The target was an Arcadin 1 domain-containing protein from a Candidatus Bathyarchaeota archaeon.

Target sequence: MFKRWAEGEYEVEITLRLHEVGDPSPTKAVEWGDDLIPLNVFLKEAREVSPSNPKRMTVRSKGLRISLRIVGIEVIRLGEKSMDLRLIAEKD

Starting binder sequence: MSRRQRALIQLIFLLLMLVIAGASEEQIKRRLKRFLEERGKDADVSVRIEKEDTEESEIRRVYVTITFKKAVLDIYMKVRRFKRRQ

Predicted structure:
């Protein structure tokens, strides 16, 4: 049983697939790289995120303005073609 | 890391932030297209969001397909935000 999370906490699952248009050949898909995002690159950037080095984003839309501080990104699970993330965010 | 890999990472962060911020399918589509156009990419973007709201969680399942000239990128993103007890 997981603890109840603080406001702004998220679990995120991301799956990526890249393939050539009109030619589903596995060899050509592999040449574009793995079906997975380069995890080591993503994890390196995620580890740099901290309360003292947050990622800030402002989204503006019709009648709405939201600013977020992402203070942590944690990889919970890594699959062959997917990953589950836990994102810790505060409303800015 | 290659220029393409860096752009992909930035795209994923952009998408995640937009979903967390509650952006609509149309808002996400427009912002992703702008991101791609800024980088000289001619691509079609399709976005679909399925929302599920339970007593304990808000869940968004986001399906993005980006069709480049010779490639297709499919992104599935599931975001669950835990609700705070009042």
């Amino acid at each position: 049983m997981f603890k109840r999370w603080a406001e702004g906490e998220y679990e995120v699952e991301i799956t990526l697939r890249l393939h050539e248009v009109g030619d589903p050949s596995p060899t050509k898909a592999v040449e574009w790289g793995d079906d997975l995002i380069p995890l080591n690159v993503f994890l390196k950037e995620a580890r740099e995120v901290s309360p003292s080095n947050p990622k800030r984003m402002t989204v503006r839309s019709k009648g709405l303005r939201i600013s977020l501080r992402i203070v942590g990104i944690e990889v919970i699970r890594l699959g062959e073609k997917s990953m589950d993330l836990r994102l810790i965010a505060e409303k800015d | 890391m290659s220029r393409r890999q860096r752009a992909l990472i930035q795209l994923i962060f952009l998408l995640l932030m937009l979903v967390i911020a509650g952006a609509s399918e149309e808002q996400i589509k427009r912002r992703l297209k702008r991101f791609l156009e800024e980088r000289g990419k001619d691509a079609d973007v399709s976005v679909r969001i399925e929302k599920e709201d339970t007593e304990e969680s808000e869940i968004r399942r986001v399906y993005v397909t980006i069709t480049f000239k010779k490639a297709v990128l499919d992104i599935y993103m599931k975001v669950r935000r835990f609700k705070r007890r009042q």

All structures and binding outcomes described here were computed, and none was measured.

Tighter binding was computed for Gln5→Met with Phe13→Glu, and this mutant became the running best. In the binder's first helix, Gln5 had only grazed target Pro38, whereas Met5 lay against target Phe42, Glu45, Ala46 and Ile73. Phe13 had occupied much of that patch, but as the binder shifted, Glu13 settled against target Met57 and hydrogen-bonded to the backbone of Thr58. The pair appeared to reseat the helix, with methionine taking over the largely nonpolar site.

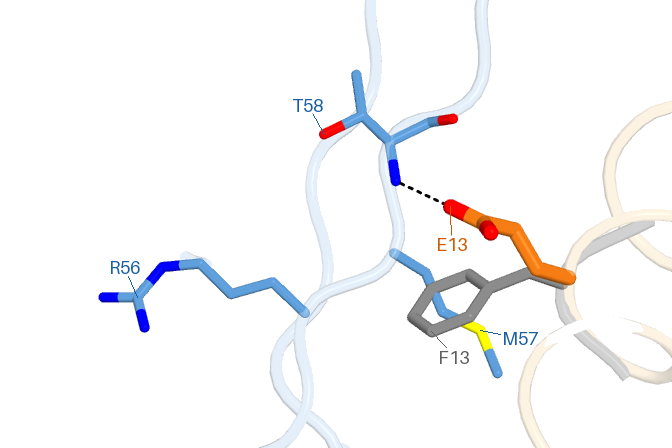
Phe13→Glu near target Arg56, Met57 and Thr58, with the old binder laid onto the new pose, the old side chain gray, the new one orange and target residues blue. In every panel, a dashed line is a polar contact in that particular model; the text counts only contacts that most of the models share.

The binder was next modified through Ile20→Val and Asp74→Glu, and its predicted affinity rose, so both were kept. The smaller helix residue retained target Ile66, exchanged Tyr10 for Leu64 and gained a backbone hydrogen bond with Trp5. On the binder's third strand, the longer Glu74 preserved the backbone pairing with target Arg17, while also reaching its side chain and hydrogen-bonding to His19. Either mutation could have been responsible.

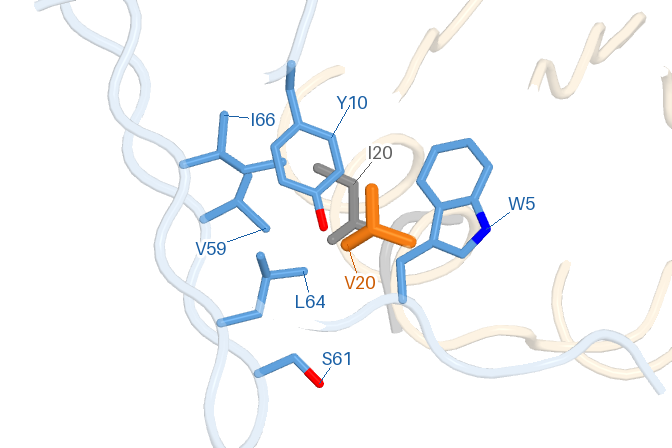
Ile20→Val among target Trp5, Tyr10, Leu64 and Ile66.

Given Phe68→Met and Met77→Leu, predicted binding stayed level, and neither was retained. The loop residue at 68 moved from target Leu36 to Trp32, while the branched Leu77 on the third strand scarcely reached target Ile14, against which methionine had rested. These hydrophobic exchanges seemed tolerable as a pair.

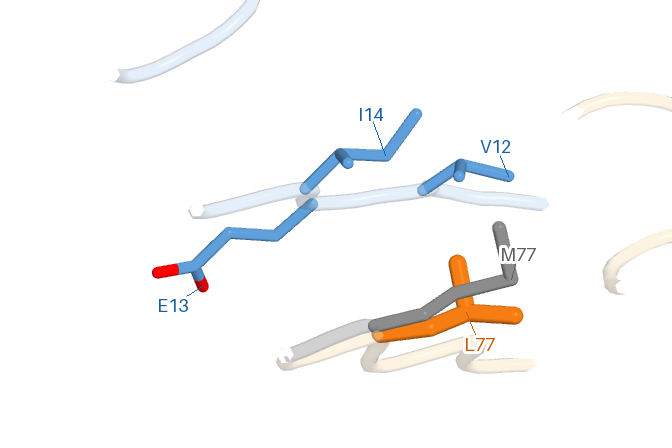
Met77→Leu beside target Val12, Glu13 and Ile14.

With Arg4→Glu and Ile12→Leu, both in the first helix, the mutant likely ranked alongside the running best, which stood. Glu4 gave up most of arginine's contact with target Leu36 and Ile37. Leu12 lost target Leu16 but still covered Ile14 and Met57, perhaps enough to keep the helix seated.

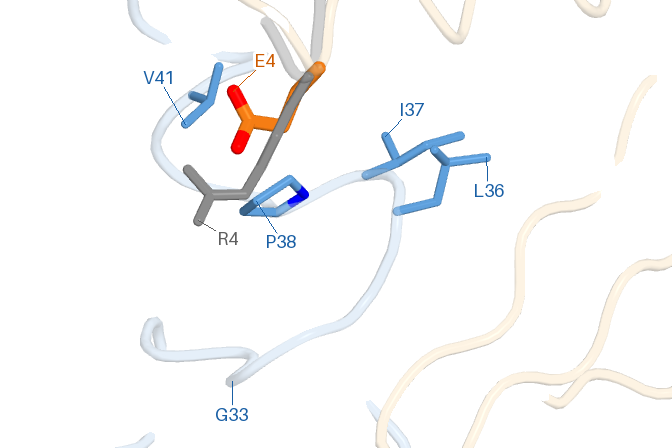
Arg4→Glu near target Leu36 and Ile37.

Where Glu58→Tyr and Val79→Gly were made, predicted affinity fell steeply, and the mutant was discarded. Both strand residues had lain against target Trp5, with Glu58 also hydrogen-bonding to it, and neither replacement held it. Binder backbone bonds to target Phe2 and Trp5 disappeared too, suggesting that the target's N-terminal segment had lost its support. Glycine also tends to destabilize strands.

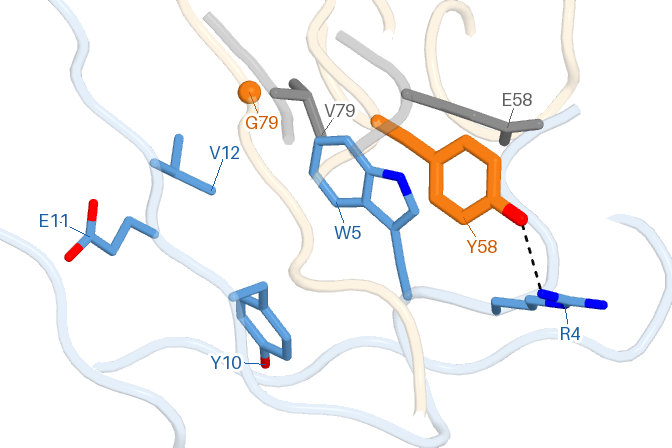
Val79→Gly and Glu58→Tyr around target Trp5, Tyr10 and Glu11.

With Arg60→Lys and Leu73→Lys, the binder was predicted to grip the target less well, and both were dropped. On the second strand, Arg60 had touched target Trp5 and hydrogen-bonded to the backbone of Lys3, whereas lysine found no lasting partner. Leu73 had covered target Leu16 and Leu18. Lys73 kept Leu18 and reached Trp32 and the Glu31 backbone, but left Leu16 and brought a charge to a nonpolar surface, a plausible cost.

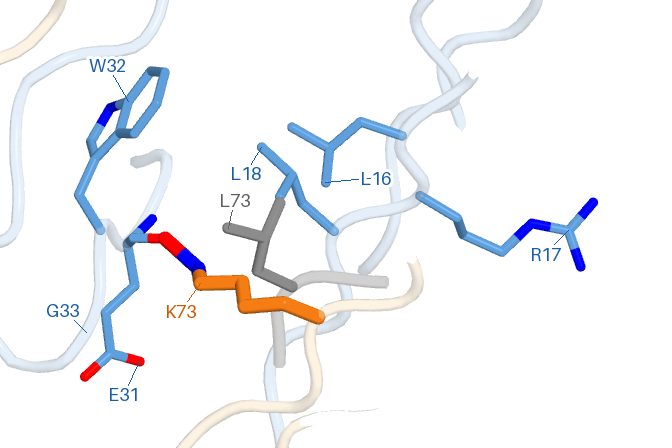
Leu73→Lys near target Leu16, Leu18, Glu31 and Trp32.

Essentially unaltered binding was computed for Met1→Arg, Ile59→Leu and Arg80→Tyr, leaving the running best in place. The N-terminal residue lost target Lys55, and position 59 lost a marginal contact with target Trp5. Tyr80 replaced a salt bridge to target Glu11 with side-chain packing while keeping the backbone bond, so that charge pair appeared dispensable.

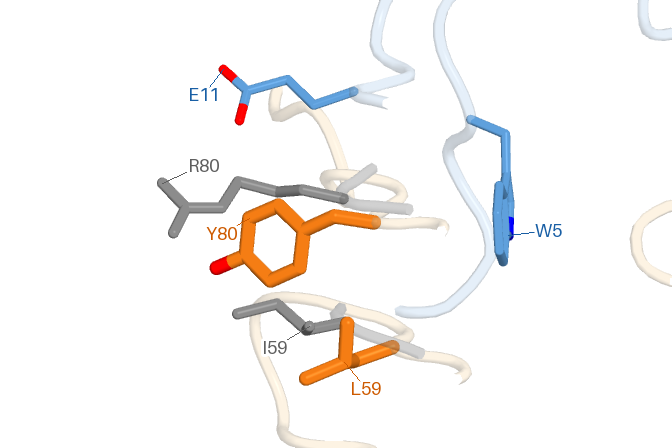
Arg80→Tyr and Ile59→Leu with target Trp5 and Glu11.

Through Ile75→Glu and Lys78→Tyr the third strand was modified again, and predicted affinity dropped sharply, so neither was kept. Glu75 still lay against target Leu16, but now placed a carboxylate where a hydrocarbon had been. Tyr78 maintained the backbone pairing with target Glu13 while forfeiting the salt bridge. Both the misplaced charge and the missing one may have contributed.

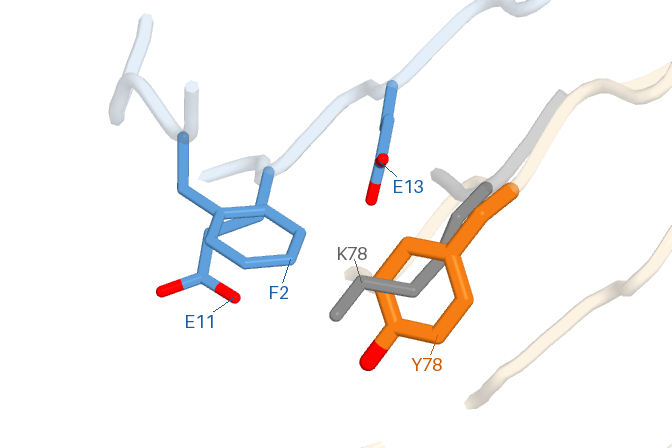
Lys78→Tyr with target Phe2, Glu11 and Glu13.

Predicted binding, given Ala23→Val, Val79→Ser and Arg80→Gln, declined greatly, and the mutant was set aside. Val23, in a loop, lost alanine's faint contact with target Phe2, Ser79 no longer packed against target Trp5, and Gln80 kept only the backbone bond to target Glu11. Since that salt bridge had been lost before without evident cost, suspicion fell on Val79, whose replacement had again accompanied a large decline.

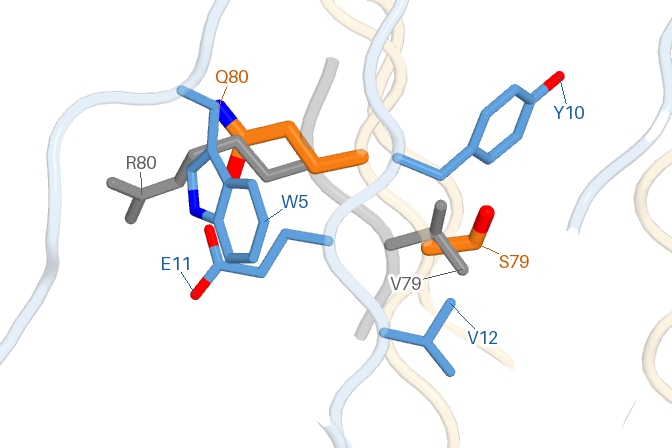
Arg80→Gln and Val79→Ser near target Trp5, Tyr10 and Glu11.

With Val20→Ile, Arg31→Glu and Glu74→Asp, the binder likely ranked below the running best, which was retained. Ile20 returned to target Tyr10, losing Leu64 and the backbone bond with Trp5. Asp74 still hydrogen-bonded to target His19 but no longer packed against Arg17. Position 31, in the second helix, had no stable target contact in either form. The result supported the earlier Val20 and Glu74 pair without separating their effects.

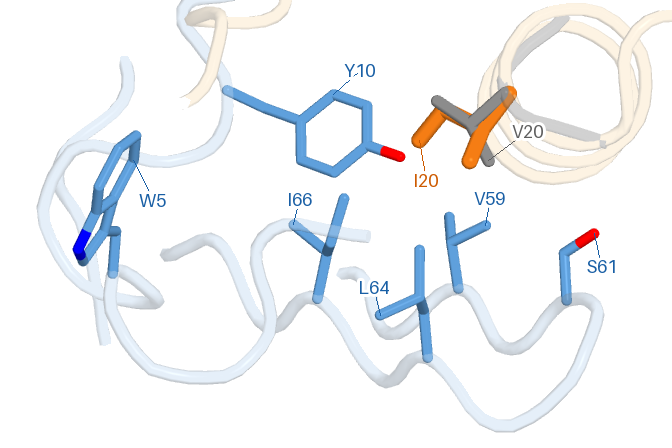
Val20→Ile among target Trp5, Tyr10, Ser61, Leu64 and Ile66.

Where Ile9→Leu, Met17→Gln and Ile66→Val were made, predicted affinity climbed, giving a new running best. In the first helix, Ile9 had only brushed target Met57, while Leu9, branching farther from the backbone, packed against both Lys55 and Met57. Gln17 kept methionine's contact with target Val59, and position 66 remained off the interface. Leu9 offered the most visible explanation. The binder's backbone bonds to target Phe2 and Trp5 vanished here too, so they were apparently not essential.

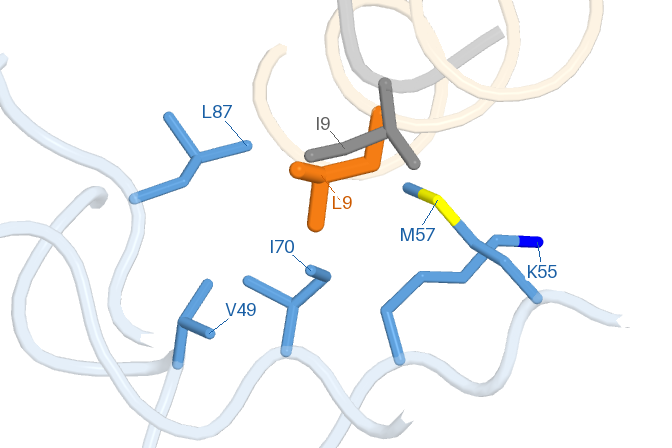
Ile9→Leu near target Val49, Lys55 and Met57.

With Ile12→Trp and Phe82→Met, the modelled grip on the target was far worse, and both were rejected. Ile12 had nestled among target Ile14, Leu16, Met57 and Leu87, and Phe82, at the end of the third strand, against target Trp5, Glu9 and Glu11. No reliable complex was predicted, so new contacts could not be assigned. Tryptophan may have overfilled a site that had accepted leucine, although the lost aromatic ring at 82 could also have mattered.

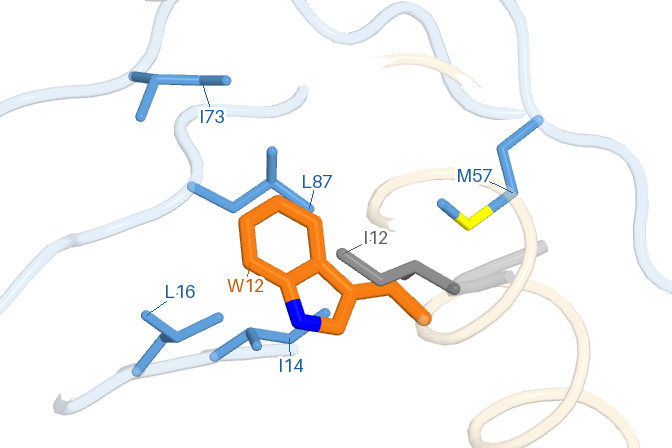
Ile12→Trp with target Ile14, Leu16, Met57 and Leu87.

Tighter binding was computed for Ala71→Leu with Val72→Ile, and both were carried forward. At the start of the third strand, alanine had made only glancing contacts, whereas Leu71 packed against target Leu18, His19 and Val30. Ile72 reproduced valine's packing on target His19 and Val21 and its backbone bond to His19. The gain plausibly came from filling vacant, largely nonpolar space at 71.

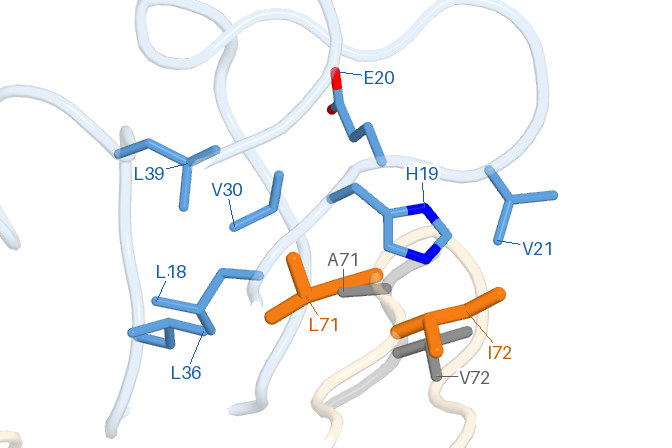
Ala71→Leu and Val72→Ile beside target Leu18, His19, Val21 and Val30.

The binder was then modified through Met5→Gln, Glu13→Phe and Ile72→Val, and its predicted affinity fell markedly, so these reversions were abandoned. The binder shifted, and Gln5 left the patch around target Phe42 for Ile37 and Pro38. Phe13 packed against target Lys55, Met57, Ile70 and Ile73, but could not form the salt bridge that Glu13 had by then made with Lys55. Val72 kept the same partners, which pointed to Met5 and Glu13 as jointly positioning the helix.

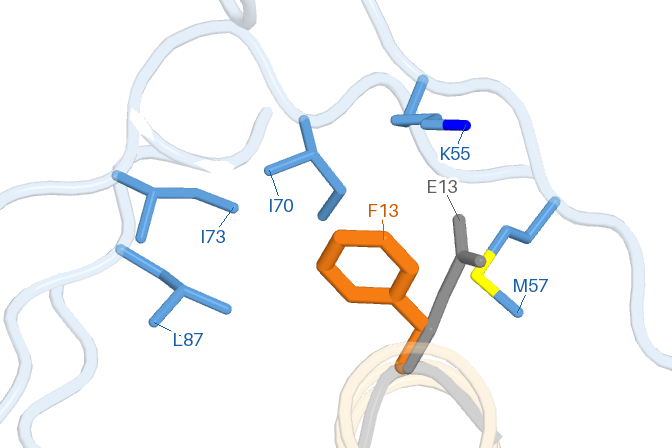
Glu13→Phe near target Lys55, Met57, Ile70 and Ile73, with the old binder laid onto the new pose.

Given Leu8→Gln, Leu9→Met and Glu13→Gln, all in the first helix, predicted binding dropped substantially, and the running best stood. Gln8 lost target Trp32 and set a polar amide against Leu36, Ile37 and Phe42. Met9 moved from target Lys55 and Met57 to Ile70 and Leu87. Gln13 retained target Met57 and hydrogen-bonded to the Thr58 backbone, but lacked the charge to pair with Lys55. Poorer nonpolar packing and the lost salt bridge were both credible causes.

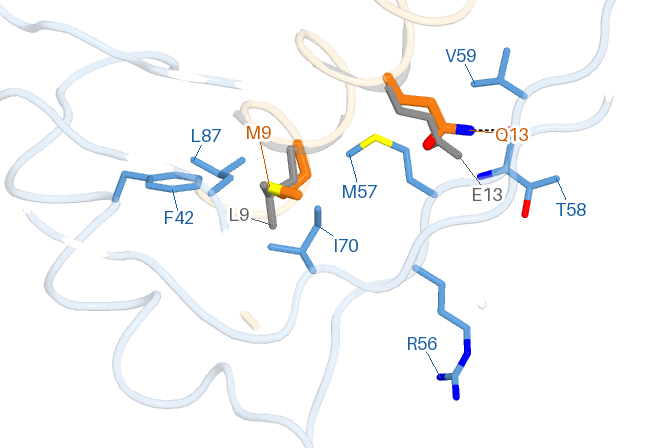
Glu13→Gln and Leu9→Met with target Phe42, Met57, Thr58, Ile70 and Leu87.

With Ile75→Leu, Phe82→Tyr and Lys83→Arg, the mutant likely ranked below the running best and was not adopted. Leu75 still touched target Leu16, and the loop residue at 83 still only grazed target Glu7. Tyr82 kept target Trp5 and Glu9 and gained a hydrogen bond to Glu11, but lost a backbone bond to Gly8. The binder's N-terminus also lost contacts with target Glu45 and Val49. These modest changes did not clearly explain the decline.

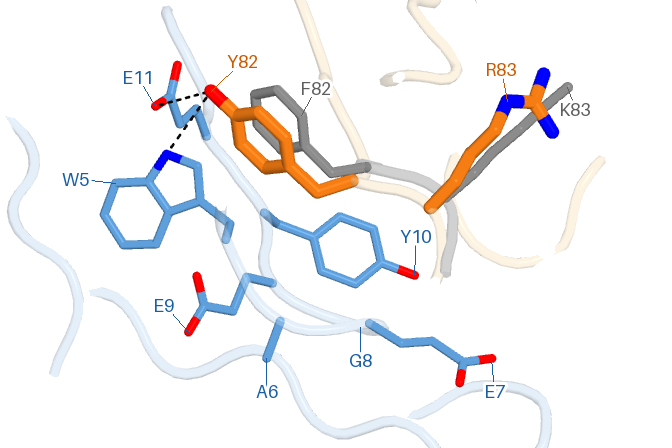
Phe82→Tyr and Lys83→Arg near target Trp5, Glu7, Gly8, Glu9 and Glu11.

The best design overall was the mutant that added Ala71→Leu and Val72→Ile to the earlier Gln5→Met, Phe13→Glu, Ile20→Val, Asp74→Glu, Ile9→Leu, Met17→Gln and Ile66→Val. It was predicted to bind far better than the starting binder, through a confidently modelled interface.

Final binder sequence: MSRRMRALLQLIELLLQLVVAGASEEQIKRRLKRFLEERGKDADVSVRIEKEDTEESEIRRVYVTVTFKKLILEIYMKVRRFKRRQ

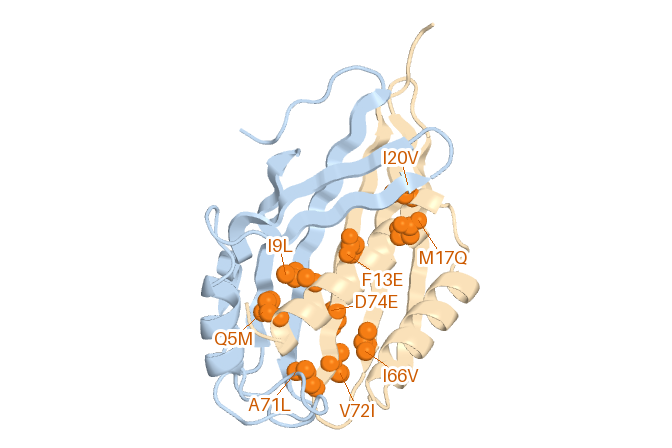
The final complex, with the target pale blue, the binder pale orange and side chains that differ from the start as orange spheres.

The predictions favored a binder that paired one strand with the target's backbone from Glu9 to Val21 and laid a helix across the neighboring hydrophobic surface. On the helix, they favored Met5 and Leu8 by target Phe42, Leu9 and a medium-sized aliphatic residue at 12 by target Met57, an acidic residue at 13 for target Lys55, and a compact Val20 by target Leu64 and Ile66. On the strand, they favored hydrophobic residues at 71, 73 and 75 over target Leu18 and Leu16, Glu74 by target Arg17 and His19, Lys78 opposite target Glu13, and retention of Val79 and Phe82, each of which had supported target Trp5. Because mutations were always combined, these individual preferences remained inferences. The disfavored mutants suggested avoiding polar or charged residues at 5, 8, 73 and 75, great bulk at 12, loss of the charge at 13 or 78, and glycine or serine at 79.